Scientist: This site mixes hydrophobic side chains with charged and polar ones across strands and loops, so a binder must cover greasy surface without leaving polar groups unpaired. The target is a lipid/polyisoprenoid-binding YceI-like domain-containing protein from Chitinophaga, possibly one domain of it.

Target sequence: MKRLIFCCAIAVALFSACSKDKDGSDQVPENTFSLNSGNPIETPYGFRIQWSTEEGGRMLISNANVNNLSFSGKVTGIQVEIDTFVNGQTYMYMPRESASFDKKKNFSIATTGLDADFSNGNIVSGTGTQLSELRSGSIKIEKDPSETYRITYVLDYTEAVIQGNFRGLMPVVNN

Starting 76-residue minibinder: MSEEEIDRIADAMREGLTAPNSRALERILSKLPFGIPDPITIPLRQVLRDGEPRRFTDEEVEQLREQLRAILEAEQ

The two are predicted to dock like this:
Amino acid sequence: MKRLIFCCAIAVALFSACSKDKDGSDQVPENTFSLNSGNPIETPYGFRIQWSTEEGGRMLISNANVNNLSFSGKVTGIQVEIDTFVNGQTYMYMPRESASFDKKKNFSIATTGLDADFSNGNIVSGTGTQLSELRSGSIKIEKDPSETYRITYVLDYTEAVIQGNFRGLMPVVNN
Amino acid sequence: MSEEEIDRIADAMREGLTAPNSRALERILSKLPFGIPDPITIPLRQVLRDGEPRRFTDEEVEQLREQLRAILEAEQ
């Protein structure tokens, strides 16, 4: 059985649901994402990995505190690579080899992991399900004066559509 | 991803990886597990982002091979 729902209509329906004037956010639980409009998965942890003020880095949104060195278990989440951080930008997916790729407007790598094993400070390669082959996608990133991040995303992979949001602190994690 | 692609990247890493627009490097980085920085992932991402050449040690190359092979086996 195919585990992924191949359906452009689902994406269109979700887009239509968000077209209500200002109350669309009340329909989506905070700090969650869904797989093909399935049940929300809670992802309350956020991190900026190898982040610098002018160059960005990786942003991880996950169900678990992967910065806790004692943690071992399953991790679900998304990770996006941002080349140049622009507050309030909606980054659009584009392959990096495209002549139109713009570090301030585009991203080329966003990975979703589902139930990956985590131990010894790392995801165990080859565990869980990993989505990485994007057809399209958007990620809006806002940073408040209080240093709270607000992120909304739609990641349209060949296998599935991931859509979600995050609001919270995103502490910087360096090596 | 194939064993041949893994071998080509490993050879390039030992000789001086210079792949700022390399499709293979981007594919590898998108396949690697997400999470807390891995010592090998950091310099690979820097080569892709900045385009600066970098030579990798044999230990770094074998660490990457192990990760990529685990991914390849899980996809079968």

Colleague: All the structures and binding outcomes here are computational predictions rather than measurements.

Scientist: What do the binder replacements L48->E in helix 3 and A74->T in helix 4 do?

Colleague: Predicted binding is weaker than at the start. Both add polarity, but neither design has a reliable placement on the target, so contacts cannot explain the result.

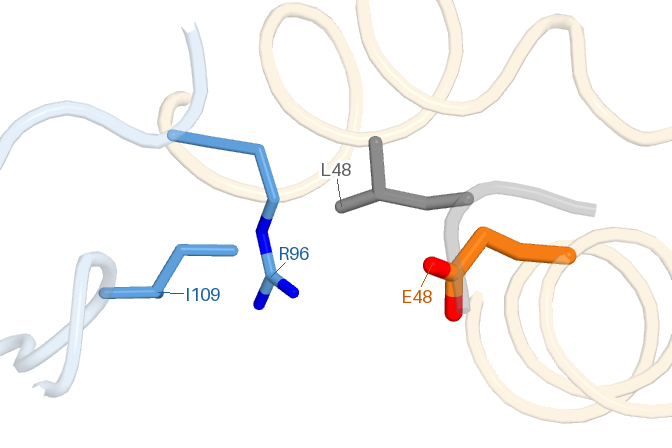
L48->E near target R96 and I109, with the old side chain gray, the new one orange and target residues blue. Throughout, dashed lines are the polar contacts of just the one model drawn; the description keeps to bonds found in a majority of the models.

Scientist: What about F34->A and I36->E, in the loop after helix 2?

Colleague: Computed binding goes down. Removing two large hydrophobic side chains may leave less surface to bury, though the pose remains uncertain.

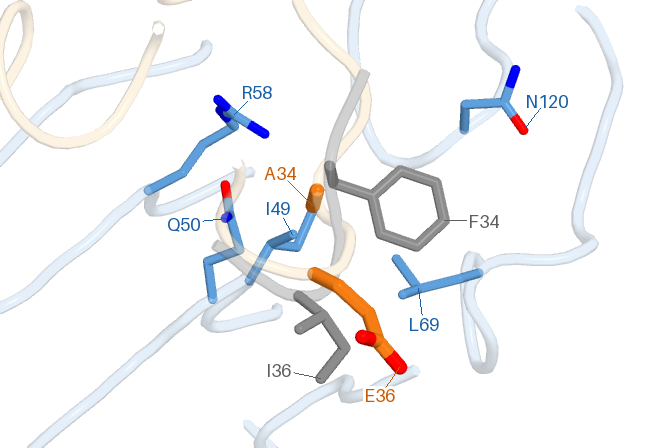
F34->A and I36->E near target I49, R58 and L69, with the old binder laid onto the new pose.

Scientist: And E26->H in helix 2, with F34->W?

Colleague: This candidate is disfavored by the calculation. It removes a negative charge and enlarges an aromatic ring, with no trustworthy pose to separate their effects.

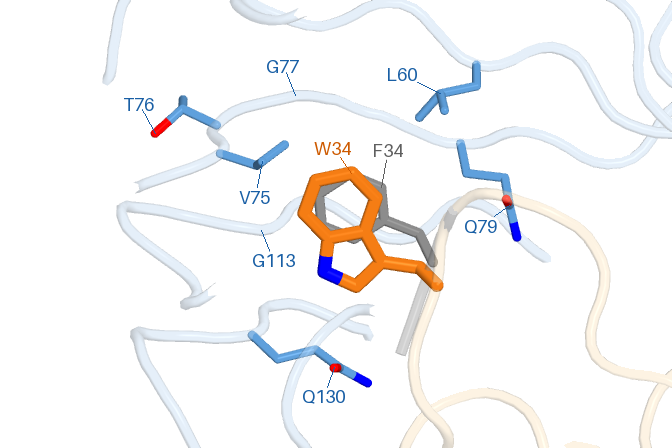
F34->W near target L60, V75 and Q79.

Scientist: Suppose E26->F comes with R45->K in helix 3?

Colleague: That is expected to be a weaker binder. An acid becomes aromatic and a positive side chain loses hydrogen-bonding capacity, but their partners are unresolved.

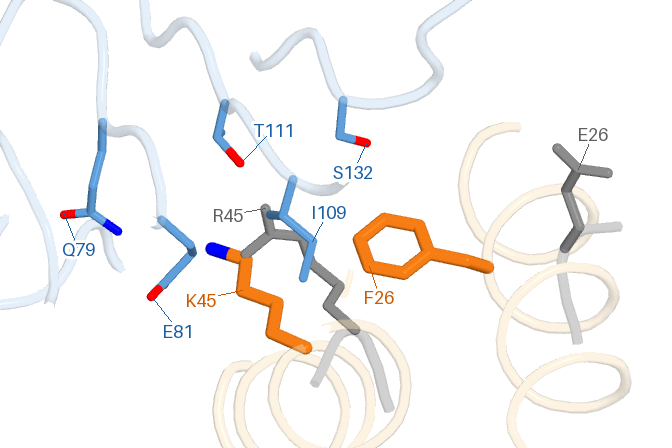
R45->K and E26->F near target E81, I109 and T111, with the old binder laid onto the new pose.

Scientist: How about I42->V in helix 3 and Q67->G in helix 4?

Colleague: Predicted affinity decreases. Valine is smaller and glycine can loosen a helix, although without a dependable pose these are only possible causes.

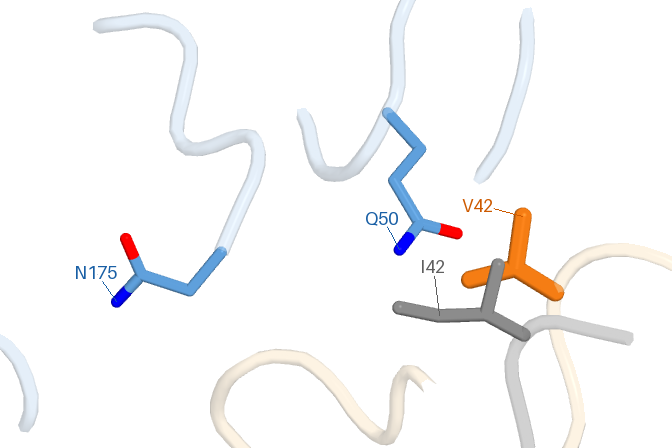
I42->V near target Q50 and N175.

Scientist: And E26->M with R49->D in helix 3?

Colleague: Predicted binding is weaker, so the start remains the best design so far. One charge disappears and another reverses, with no credible contacts to interpret.

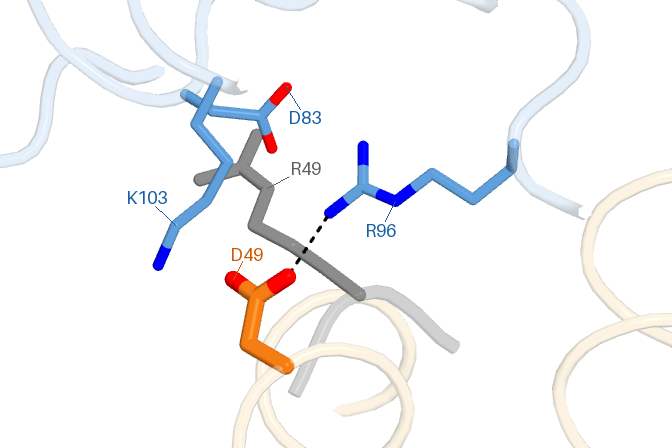
R49->D near target D83, R96 and K103, with the old binder laid onto the new pose.

Scientist: What happens with P37->N in the loop and E66->R in helix 4?

Colleague: Computed binding goes up, and both are carried forward. A defined pose emerges, in which binder N37 hydrogen-bonds to target N175 and binder R66 has no persistent target contact. Replacing proline frees the backbone and adds hydrogen-bond donors, which may help the loop fit, but neither replacement is tested alone.

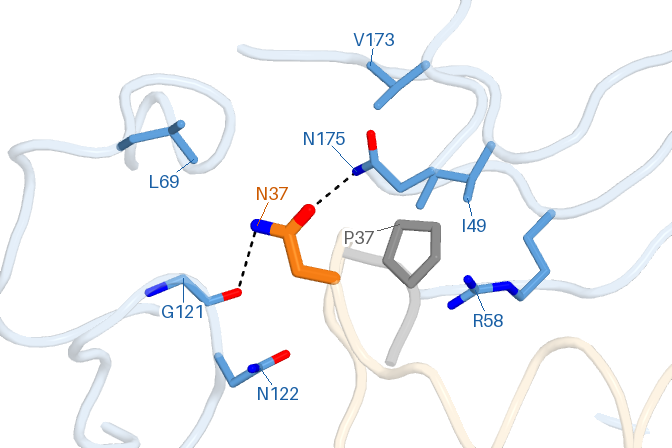
P37->N near target G121, N122 and N175.

Scientist: On that background, what does L48->H do?

Colleague: Predicted affinity increases, making this the best design so far. Leucine rests against target R96, while histidine keeps that contact and adds a hydrogen bond to it. A polar ring plausibly suits this charged neighbor better, even though contacts elsewhere with target S132, N67 and K103 disappear.

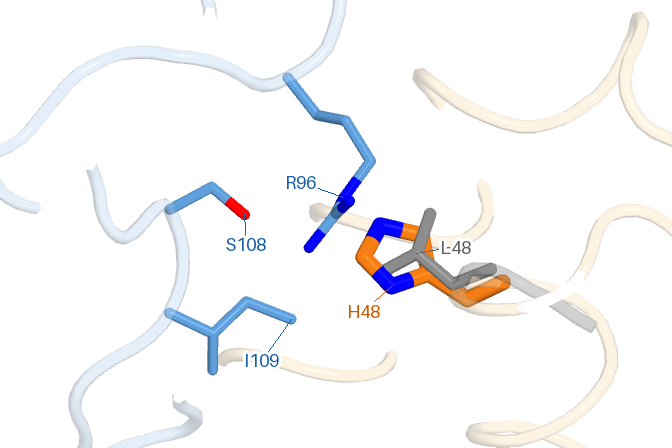
L48->H near target R96, S108 and I109.

Scientist: What about L29->V in helix 2, with F34->W?

Colleague: The pair is favored by the calculation and is kept. Valine touches target I109, as leucine does. Tryptophan preserves phenylalanine's contacts with target L60, V75, G77, Q79, G113 and I123, including a backbone hydrogen bond with I123, and also reaches T111. Elsewhere, binder I36 regains target N67 and binder H48 reaches target I109, while some other packing is lost.

The larger ring may fill this largely nonpolar patch better. However, F34->W also appears in the disfavored candidate with E26->H, so it cannot take sole credit.

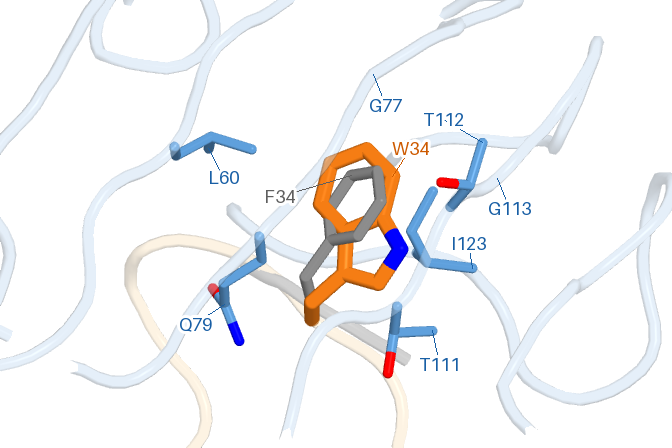
F34->W near target L60, Q79, T111 and I123.

Scientist: And R23->K in helix 2, with I36->L?

Colleague: Predicted binding is about the same, and neither is kept. Lysine still touches target E97 but loses arginine's contact with P95 and salt bridge to E133. Leucine retains target I49, V66 and the backbone bond with G121, but packs against fewer residues. New hydrogen bonds to target N122 may compensate.

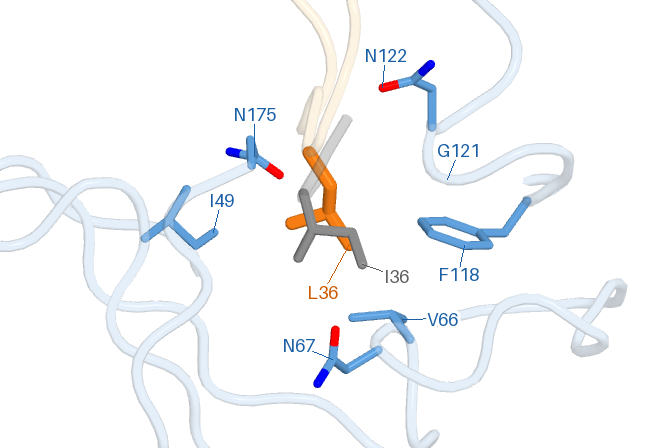
I36->L near target I49, V66, G121 and N122.

Scientist: How do L64->I and Q67->I in helix 4 fare?

Colleague: This candidate is expected to be a stronger binder and becomes the best design so far. Before and after, binder position 64 has no lasting target contact and position 67 only grazes target S125. Binder I42 gains contact with target Q50, while binder W34 loses target G113. These contacts do not clearly explain the gain.

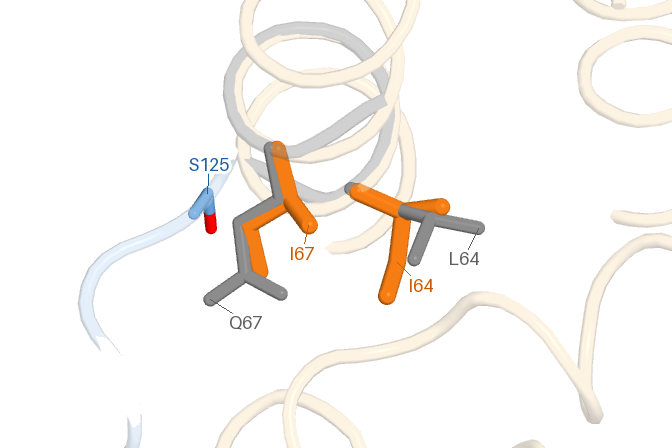
Q67->I and L64->I, shown with target S125.

Scientist: What if one is reversed, with I67->Q?

Colleague: Computed binding is essentially unchanged, so isoleucine stays. Glutamine packs against target S125 and hydrogen-bonds to it, amid small gains and losses elsewhere. Since either residue serves, the preceding gain probably owes more to L64->I, perhaps through packing within the binder.

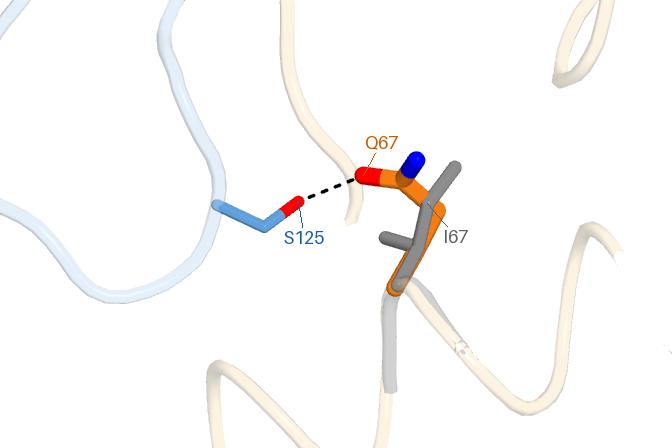
I67->Q near target S125.

Scientist: And E3->Q in helix 1?

Colleague: Predicted affinity holds steady, and the replacement is not adopted. Neither side chain consistently touches the target, so this charge seems unimportant to the interface.

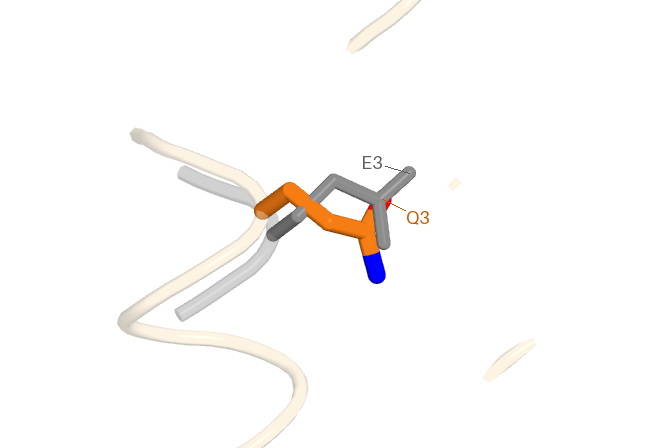
E3->Q, with no target residue close enough to draw.

Scientist: What do I36->Y and R49->Q do together?

Colleague: Predicted binding is far weaker, and both are dropped. In the best design so far, binder I36 nestles against target I49, V66, N67, G121 and V173, and binder R49 hydrogen-bonds to the backbone of target E55. The candidate has no reliable pose at all. Tyrosine may be too bulky where isoleucine and leucine fit, but losing arginine could also matter.

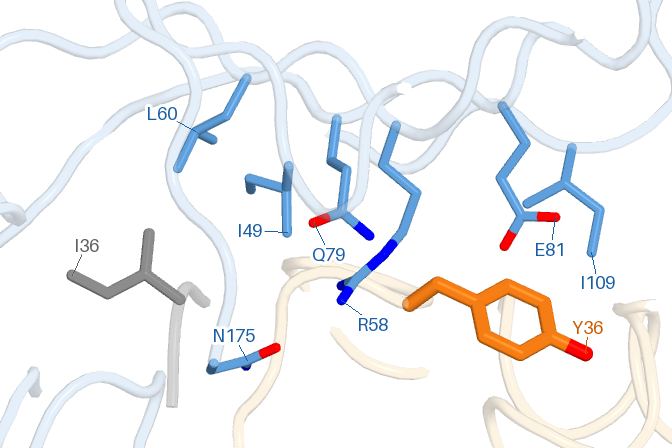
I36->Y near target I49, R58 and N175, with the variant laid onto the earlier design's pose.

Scientist: How about E26->H with I42->D?

Colleague: Computed binding goes down, so neither is retained. Binder E26 hydrogen-bonds to target S108 and the backbone of R96, whereas histidine merely lies against S108. Binder N21 also loses its contacts with target R96 and E97. Aspartate trades isoleucine's packing against target Q50 for a hydrogen bond and adds a salt bridge to target R58, apparently not enough to compensate.

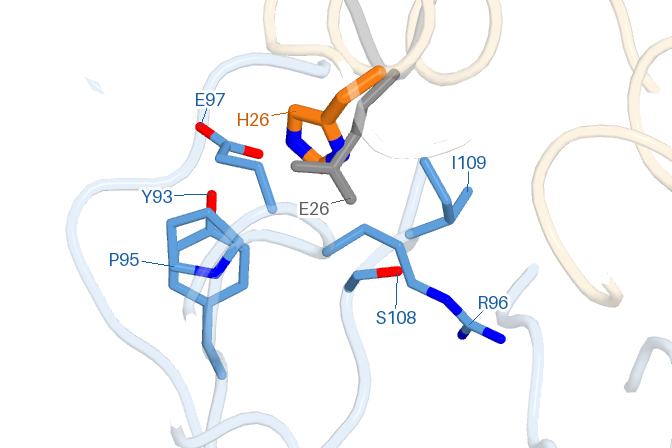
E26->H near target R96, E97 and S108.

Scientist: And E26->H alone?

Colleague: Predicted affinity decreases sharply, so glutamate stays. Both of its hydrogen bonds again give way to simple contact with target S108. Binder N21 loses its backbone bond with target E97, and binder I36 its packing against target G121. The carboxylate probably anchors helix 2 in a way histidine cannot. The milder loss alongside I42->D suggests that aspartate helps in that setting.

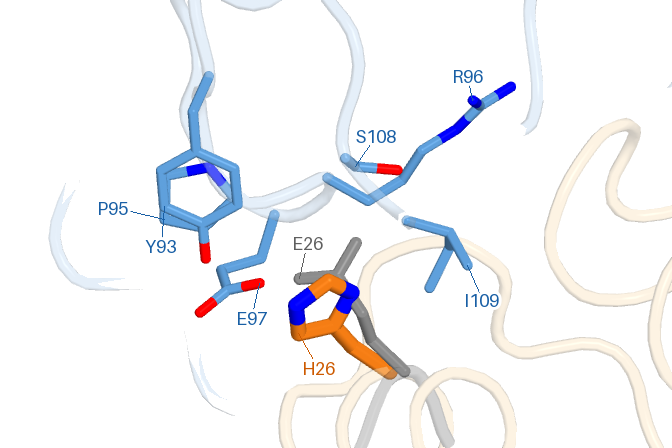
E26->H beside target P95, R96 and S108.

Scientist: Which design is best overall?

Colleague: The one carrying L29->V, F34->W, P37->N, L48->H, L64->I, E66->R and Q67->I, whose predicted binding is far stronger than the start's.

Final sequence: MSEEEIDRIADAMREGLTAPNSRALERIVSKLPWGINDPITIPLRQVHRDGEPRRFTDEEVEQIRRILRAILEAEQ

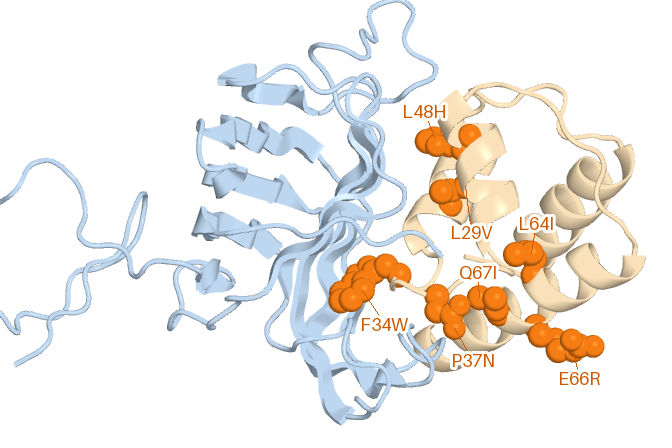
The final complex, with the target pale blue, the binder pale orange and side chains that differ from the start as orange spheres.

Scientist: So what does this target want from a binder?

Colleague: The predictions favor a loop that combines hydrophobic packing with backbone hydrogen bonds. That means a large aromatic at binder position 34 against target L60, V75 and I123, a branched aliphatic at binder position 36 against target I49 and V66, and a residue such as asparagine at binder position 37, whose backbone pairs with target G121.

Around the loop, they favor polar anchors. The clearest are binder E26, bonding to target R96 and S108, and binder H48, both packing against and bonding to target R96. Binder R45 adds a salt bridge to target E81 and binder R49 a bond to target E55, though neither is tested alone. Isoleucine seems useful at binder position 64, while positions 3 and 67 tolerate glutamine.

The predictions argue most directly against histidine at binder position 26. From paired replacements, they also caution against shrinking the aromatic at 34, placing charge or a bulky ring at 36, and giving up the arginines at 45 and 49.